# Antibody Fv Variants Against ABRACL

A helix-borne phenylalanine stands out at this site on the Costars family protein ABRACL, offering an aromatic surface beside a polar glutamine. The variants below probed that patch and its surroundings with an antibody Fv. All structures and binding outcomes were computational estimates, and none was measured.

Target sequence: MNVDHEVKLLVEEIHRLGSKNADGKLSVKFGVLFQDDKCANLFEALVGTLKAAKRRKIITYSGELLLQGVHDDVDIILLQD

Starting Fv: VH: QVQLQESGPGLVKPSETLSLTCTVSGFDMDFYTWHWVRQAPGKGLEWLGVIPDVDYALYNTPFTSRLTISVDTSKNQFSLKLSSVTAADTAVYYCARLNKNRLDHWGQGTLVTVSS VL: EIVLTQSPDFQSVTPKEKVTITCRASQSVSKFLHWYQQKPDQSPKLLIKHASELQSGIPSRFSGSGSGTDFTLTINSLEAEDAATYYCQQSLKYPLTFGQGTKLEIK

Predicted structure:
Amino acid sequence: MNVDHEVKLLVEEIHRLGSKNADGKLSVKFGVLFQDDKCANLFEALVGTLKAAKRRKIITYSGELLLQGVHDDVDIILLQD
Amino acid sequence: QVQLQESGPGLVKPSETLSLTCTVSGFDMDFYTWHWVRQAPGKGLEWLGVIPDVDYALYNTPFTSRLTISVDTSKNQFSLKLSSVTAADTAVYYCARLNKNRLDHWGQGTLVTVSS
Amino acid sequence: EIVLTQSPDFQSVTPKEKVTITCRASQSVSKFLHWYQQKPDQSPKLLIKHASELQSGIPSRFSGSGSGTDFTLTINSLEAEDAATYYCQQSLKYPLTFGQGTKLEIK
Repeated sequence: MNVDHEVKLLVEEIHRLGSKNADGKLSVKFGVLFQDDKCANLFEALVGTLKAAKRRKIITYSGELLLQGVHDDVDIILLQD
Repeated sequence: QVQLQESGPGLVKPSETLSLTCTVSGFDMDFYTWHWVRQAPGKGLEWLGVIPDVDYALYNTPFTSRLTISVDTSKNQFSLKLSSVTAADTAVYYCARLNKNRLDHWGQGTLVTVSS
Repeated sequence: EIVLTQSPDFQSVTPKEKVTITCRASQSVSKFLHWYQQKPDQSPKLLIKHASELQSGIPSRFSGSGSGTDFTLTINSLEAEDAATYYCQQSLKYPLTFGQGTKLEIK
């Protein structure tokens, strides 16, 4: 798996699925990313890619864990284009 | 070549703790979630729990009081402990990797018999 | 918890026949429904992912369909090697759940 490539794909999908929040930043709910048909077949390890992107300060989200069905309402916020 | 392998005692006495280890090779444990599934003889598959992060595990509801799943990333291993076992816990125990939506890699399974 | 109910529990089948197995979810799982094959004394093997997508290396006689709550696995010309137990499994929400299984035997 190429983490740099997965993170690049993640940014593209946030632009496709996201909308601007009150701070003017692109935001998408974790559940929306997880359940999207394209994302479901695109990412080998979506949560791993989200964690890598957060460590690189490309995105942010609250908390440490993203579990489907539990954290679907957590906002994934784009910090860098 | 990617492999998951269960190991641990095949016989456990009632009321004791069942303890198993899954050794992972060929994968980066950080990117995937790691699961335990069991199958009683002649019965179906039962999901036990997942460890998505070093210090956090999520368990199937019937097991929340008895089950502990942990990970040791330095050894590429994750473990299962099931306390206070009975004959109903006799099963083949599988470890598996979930890749986003599916359990795409499974260990070969190890039978654990709970018997006096 | 999302309960998956398979039908039938058991079927005795003749080679070259078409076999249909259903899985019904207690609430919508969208397309996050997968099918596994398990032969005696073996680990489960992934057949179909996301309701209808064949896993790499799986013969084209296997197909899947459905979305939401009603799903079908079809074997279009059964071969003797297809004698196994088949499970559906949902991955939309934790806890992950399996159907009770459908055992196929060759006559």

Numbering runs sequentially along each chain rather than by an antibody convention. In the starting model, the light chain covered that phenylalanine, target Phe34, along with Gln35, Ala40 and Asn41, and reached the target loop from Leu67 to Gly69. The heavy chain met the target's amino terminus, Phe34, Glu44, Ala45, Gly48, Leu65 and Leu67. Each variant was made from the running best, initially this Fv.

## Heavy-chain Lys100Tyr with light-chain Leu92Ser and Tyr94Asn

Combining heavy-chain Lys100Tyr with light-chain Leu92Ser and Tyr94Asn made predicted binding far weaker. The lysine had only grazed the target, whereas the leucine had rested on target Gln35 and the tyrosine on Leu67 and Gln68. No reliable pose emerged, so lost CDR-L3 packing was only a possible cause.

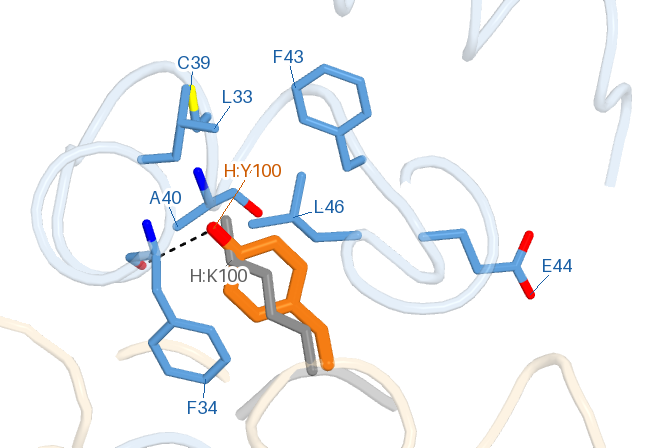
Heavy-chain Lys100Tyr is shown with the old side chain gray, the new one orange, and target residues, including Ala40, Phe43 and Glu44, blue. Here and below, any dashes link polar atoms that lie close in one sampled model; the text follows the consensus of the predictions, so the two can differ.

## Light-chain Ser91Tyr

Light-chain Ser91Tyr was predicted to be harmless, but was not kept. This CDR-L3 position retained its backbone hydrogen bond to target Gln68, and the ring added packing on Phe34. Contacts elsewhere were both gained and lost, including hydrogen bonds to target Asn41, and may have cancelled out.

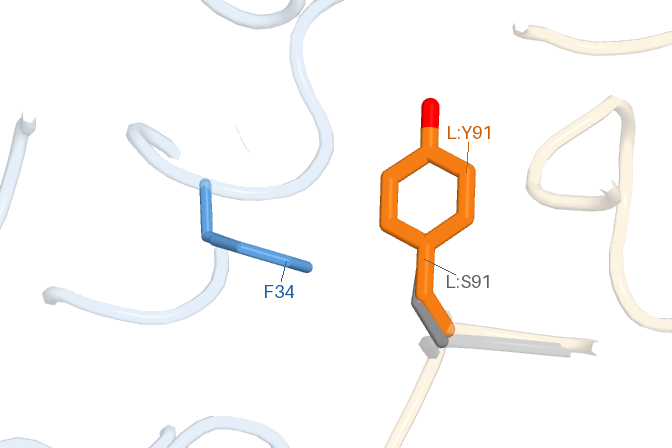
Light-chain Ser91Tyr appears beside target Phe34.

## Heavy-chain Tyr56Phe with light-chain Leu92Asn and Lys93Ile

The variant carrying heavy-chain Tyr56Phe with light-chain Leu92Asn and Lys93Ile ranked lower. The phenylalanine kept target Leu65 but left Leu67, the asparagine traded packing on Gln35 for a hydrogen bond, and the isoleucine stayed on Gly69. Light-chain His50 and Glu53 also lost their hydrogen bonds to target Asn41. These effects could not be separated here.

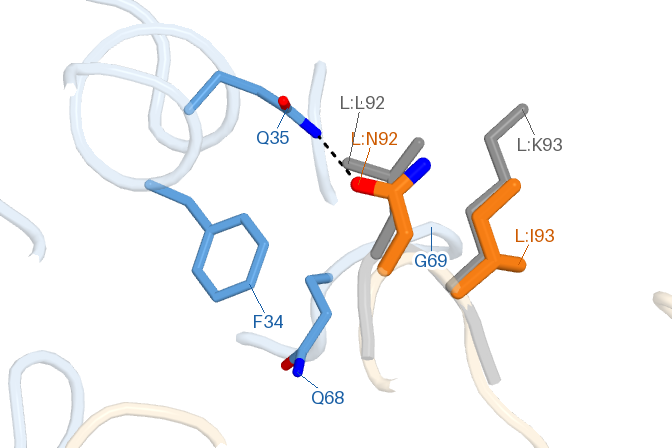
Light-chain Leu92Asn and Lys93Ile are drawn with target Phe34, Gln35, Gln68 and Gly69.

## Light-chain Phe32Leu

Light-chain Phe32Leu was inferior by the score. The CDR-L1 ring had spanned target Phe34, Gln35 and Ala40, while leucine reached only Phe34. Hydrophobicity alone apparently could not replace a broad, flat face against this helical patch.

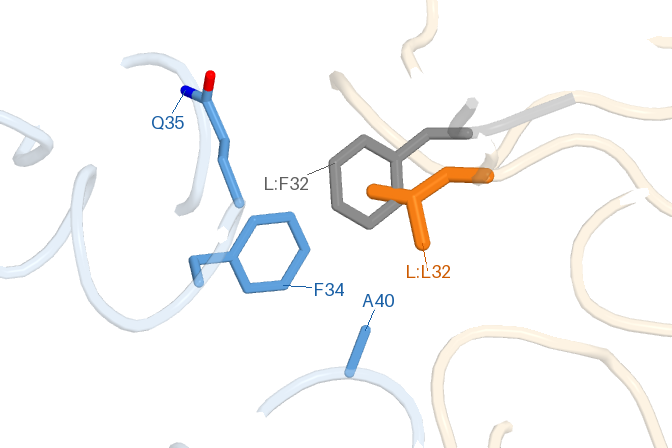
Light-chain Phe32Leu is shown with target Phe34, Gln35 and Ala40.

## Heavy-chain Asn99Asp with light-chain Leu92Asp and Leu96Gly

Together, heavy-chain Asn99Asp and light-chain Leu92Asp and Leu96Gly were predicted to be very harmful. The original residues had respectively lain against target Glu44, lain against Gln35 and brushed Gln68; the variant could not be placed with confidence. A carboxylate near Glu44 might have been repelled, although either lost leucine could also have mattered.

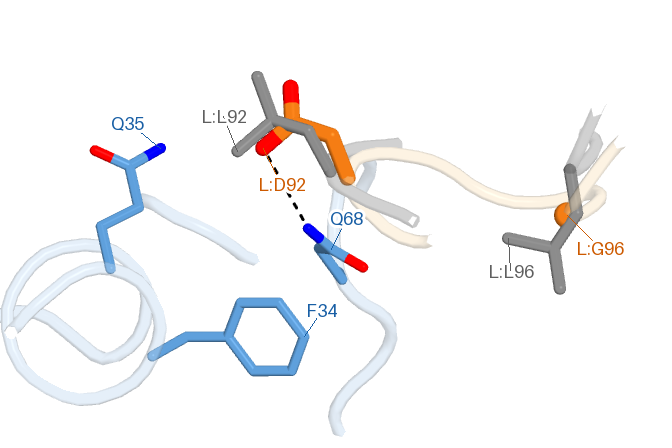
Light-chain Leu92Asp and Leu96Gly appear with target Phe34, Gln35 and Gln68.

## Light-chain Tyr94Leu

On its own, light-chain Tyr94Leu ranked far lower. The tyrosine had leaned on target Leu67 and Gln68, and with leucine no dependable complex was modelled. As the earlier variant with asparagine here had fared similarly, the large aromatic side chain probably anchored CDR-L3 to this loop.

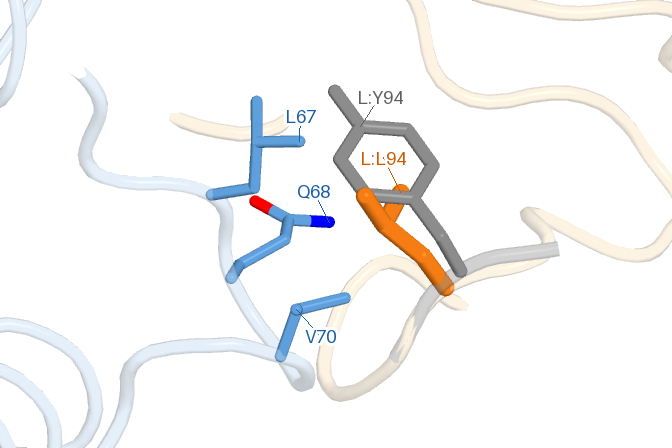
Light-chain Tyr94Leu is seen with target Leu67, Gln68 and Val70.

## Heavy-chain Tyr32Trp, Tyr56Glu and Leu98Val

Heavy-chain Tyr32Trp, Tyr56Glu and Leu98Val left predicted binding about level and were set aside. Tryptophan still covered target Glu44 and Ala45 and added Met1, but lacked tyrosine's hydrogen bond to Glu44. Glutamate kept target Leu65 and lost Leu67, while heavy-chain position 98 made no lasting contact before or after. Gains may have offset losses.

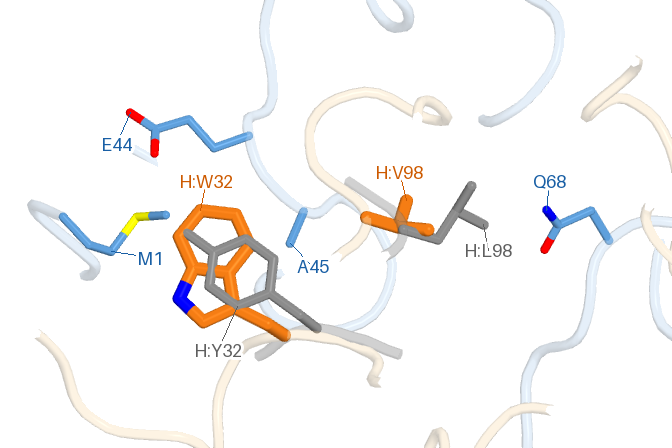
Heavy-chain Tyr32Trp and Leu98Val are drawn with target Met1, Glu44, Ala45 and Gln68.

## Light-chain Phe32Asn

Predicted binding was weaker with light-chain Phe32Asn. The small amide held none of the ring's contacts with target Phe34, Gln35 and Ala40. Light-chain His50 also lost its bond to target Asn41, and heavy-chain Asp53 came near the like-charged target Glu64. Like leucine, asparagine seemed unable to cover the patch.

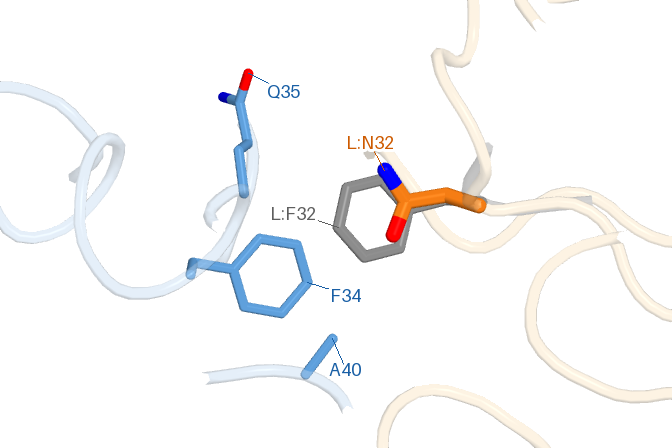
Light-chain Phe32Asn appears with target Phe34, Gln35 and Ala40.

## Light-chain Ser91Asn

Light-chain Ser91Asn ranked alongside the running best without replacing it. Serine had bonded to target Gln68 through the backbone, and asparagine also hydrogen-bonded to Gln68. That link survived with both asparagine and tyrosine, which may explain the position's tolerance.

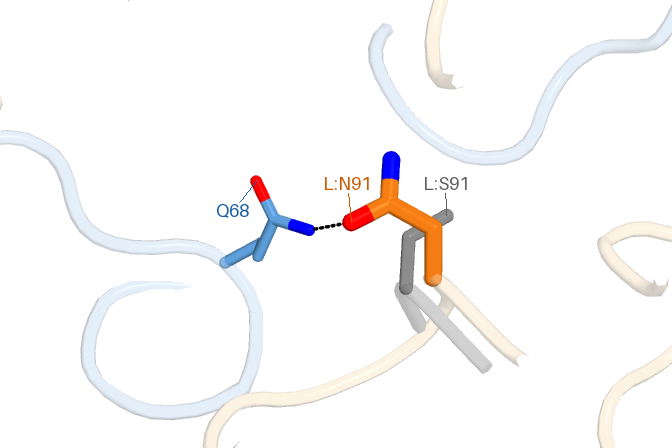
Light-chain Ser91Asn is shown beside target Gln68.

## Heavy-chain Phe31Leu

Heavy-chain Phe31Leu was roughly equal by the score and was not retained. In CDR-H1, leucine kept target Met1 and Gly48 while giving up Val3 and Ala45. A smaller hydrophobic group seemed sufficient near the target's amino terminus.

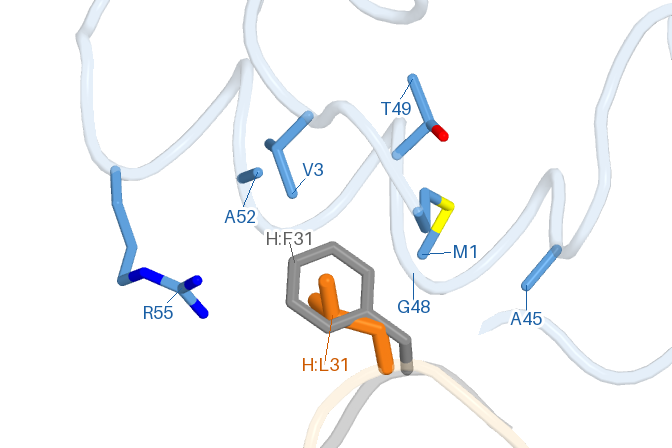
Heavy-chain Phe31Leu is drawn among target residues including Met1, Val3, Ala45 and Gly48.

## Light-chain Leu92His

With light-chain Leu92His, predicted binding was much weaker. Leucine had fitted against target Gln35, whereas the histidine variant yielded no trustworthy pose. A rigid, polar ring may have suited that space poorly, but no new contacts were available to confirm this.

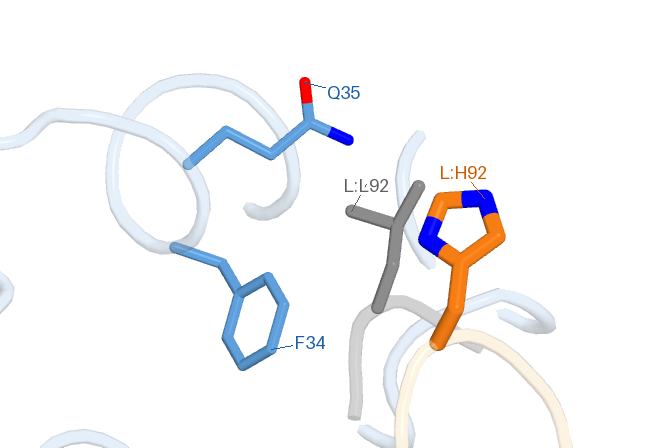
Light-chain Leu92His appears with target Phe34 and Gln35.

## Light-chain Leu92Asn

Taken alone, light-chain Leu92Asn was predicted to be harmful. It again exchanged packing on target Gln35 for a hydrogen bond. Polar groups must shed water to pair, so such a bond can be worth less than the nonpolar contact it replaces. A preference for nonpolar packing would fit every variant at this position.

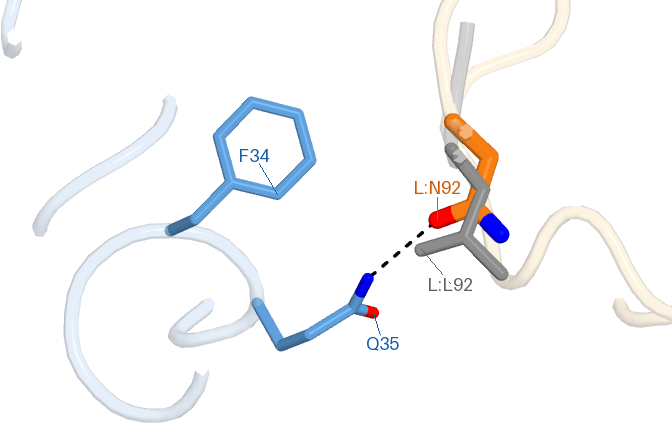
Light-chain Leu92Asn is seen with target Phe34 and Gln35.

## Heavy-chain Asn99Ala

Heavy-chain Asn99Ala ranked higher and became the running best. The CDR-H3 asparagine had pressed against target Glu44, which alanine scarcely reached. Reduced contact did not itself explain the gain, though removing a polar group that lacked a hydrogen bond to the target may have helped.

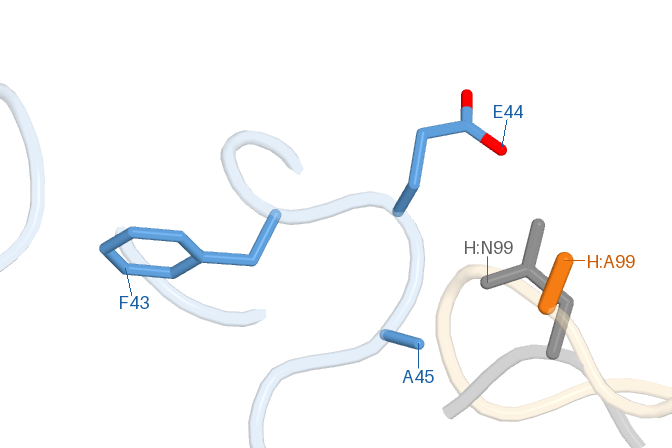
Heavy-chain Asn99Ala is shown with target Phe43, Glu44 and Ala45.

## Heavy-chain Leu58Tyr

Adding heavy-chain Leu58Tyr made predicted binding stronger, and it was carried forward with Asn99Ala. The CDR-H2 leucine had only skimmed target Leu67, while tyrosine settled against both Leu67 and Val70. Its longer reach probably let it cover more of this hydrophobic loop surface.

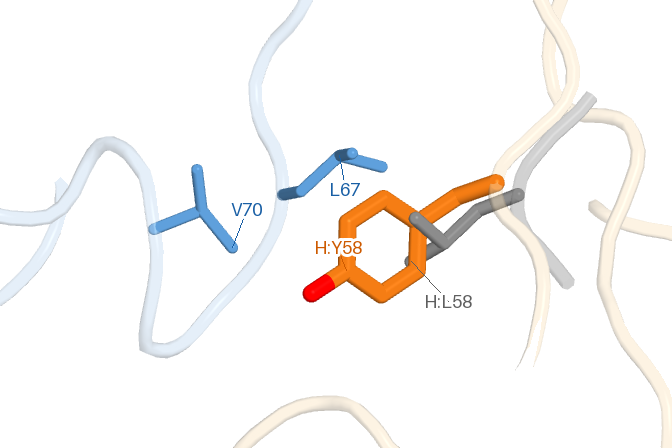
Heavy-chain Leu58Tyr appears beside target Leu67 and Val70.

## Heavy-chain Pro52Val, Tyr56Leu and Lys100Gly

The combination of heavy-chain Pro52Val, Tyr56Leu and Lys100Gly was superior by the score and became the running best. Contacts at these positions had already shifted since the starting model. Valine preserved proline's backbone hydrogen bond to target Lys51 and moved its packing from Leu67 to Leu65. Leucine retained tyrosine's contact with target Glu64 but not Leu65.

Glycine gave up lysine's packing on target Phe43 and Glu44 and its bond to the Asn41 backbone, keeping only a backbone-to-backbone hydrogen bond with Glu44. Heavy-chain Asn101 also lost a bond to target Gln68. These contacts did not account for the gain, and no single mutation could be credited.

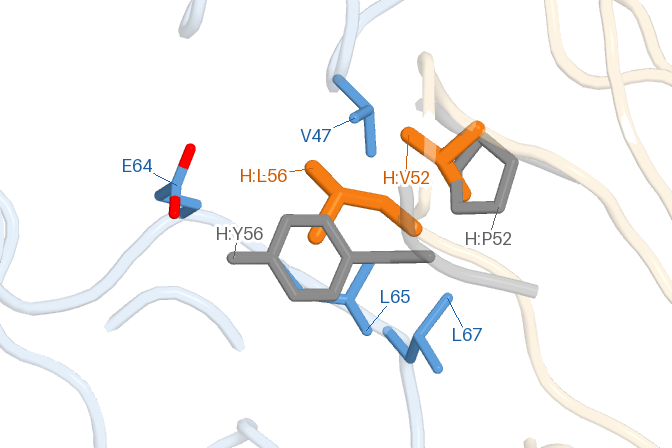
Heavy-chain Pro52Val and Tyr56Leu are drawn with target Val47, Glu64, Leu65 and Leu67.

## Heavy-chain Tyr32His, Leu56Arg and Asn101Leu

Heavy-chain Tyr32His, Leu56Arg and Asn101Leu together ranked far below the running best. Histidine stayed on target Glu44 and Ala45 without the hydrogen bond, arginine lay against Glu64 as its predecessor had, and the new leucine contacted Gln68 instead of Phe34. Light-chain Phe32 also lost target Phe34, and light-chain Ser91 its bond to target Gln68, suggesting that the disturbance had spread across both chains.

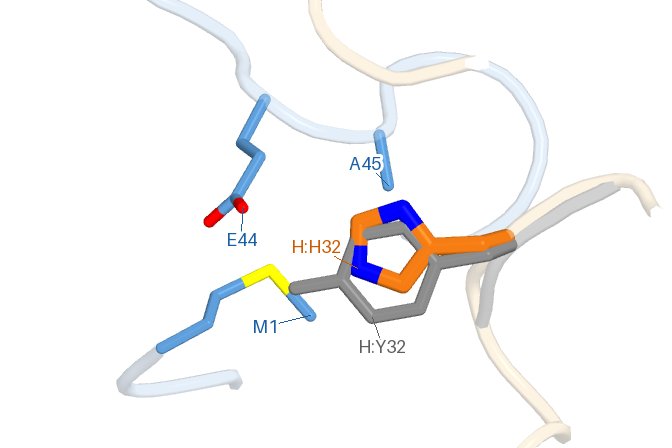
Heavy-chain Tyr32His is shown with target Met1, Glu44 and Ala45.

## Light-chain Glu53Lys

Light-chain Glu53Lys was predicted to be neutral and was not adopted. The CDR-L2 glutamate by then hardly met target Asn41, whereas lysine hydrogen-bonded to it. Competition from water may have left that bond with little net value.

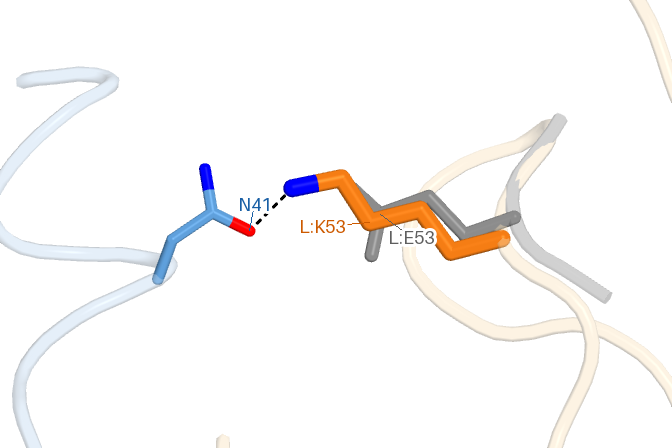
Light-chain Glu53Lys appears beside target Asn41.

## Heavy-chain Pro52Val, Tyr56Leu, Leu58Tyr, Asn99Ala and Lys100Gly

The best design overall carried these five heavy-chain mutations and an unchanged light chain. It ranked far higher than the start, and its interface was confidently predicted.

Final Fv: VH: QVQLQESGPGLVKPSETLSLTCTVSGFDMDFYTWHWVRQAPGKGLEWLGVIVDVDLAYYNTPFTSRLTISVDTSKNQFSLKLSSVTAADTAVYYCARLAGNRLDHWGQGTLVTVSS VL: EIVLTQSPDFQSVTPKEKVTITCRASQSVSKFLHWYQQKPDQSPKLLIKHASELQSGIPSRFSGSGSGTDFTLTINSLEAEDAATYYCQQSLKYPLTFGQGTKLEIK

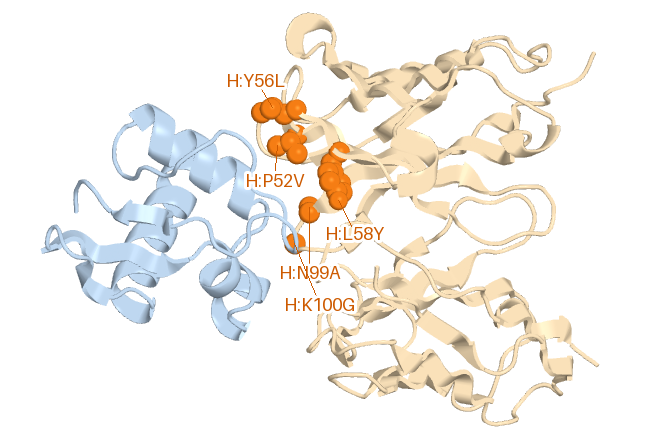
The whole final complex shows the target in pale blue and the binder in pale orange, with side chains that differ from the start as orange spheres.

## What ABRACL wants from a binder

The predictions favored light-chain packing at three positions: aromatic Phe32 across target Phe34, Gln35 and Ala40, nonpolar Leu92 on target Gln35, and aromatic Tyr94 on target Leu67 and Gln68. In the heavy chain, they favored a tyrosine at position 58 reaching target Leu67 and Val70, and a small alanine at position 99 beside target Glu44. Heavy-chain Val52, Leu56 and Gly100 were supported only as a group.

In the final model, heavy-chain Asp30 and Asp53 formed salt bridges with target Lys51 and Arg55, heavy-chain Tyr32 hydrogen-bonded to target Glu44, and heavy-chain Asn101 met target Phe34, although none was tested alone. Heavy-chain position 31 and light-chain positions 53 and 91 tolerated the substitutions tried.

The predictions argued against shrinking the aromatics at light-chain positions 32 and 94, and against making light-chain position 92 polar, even in return for a hydrogen bond.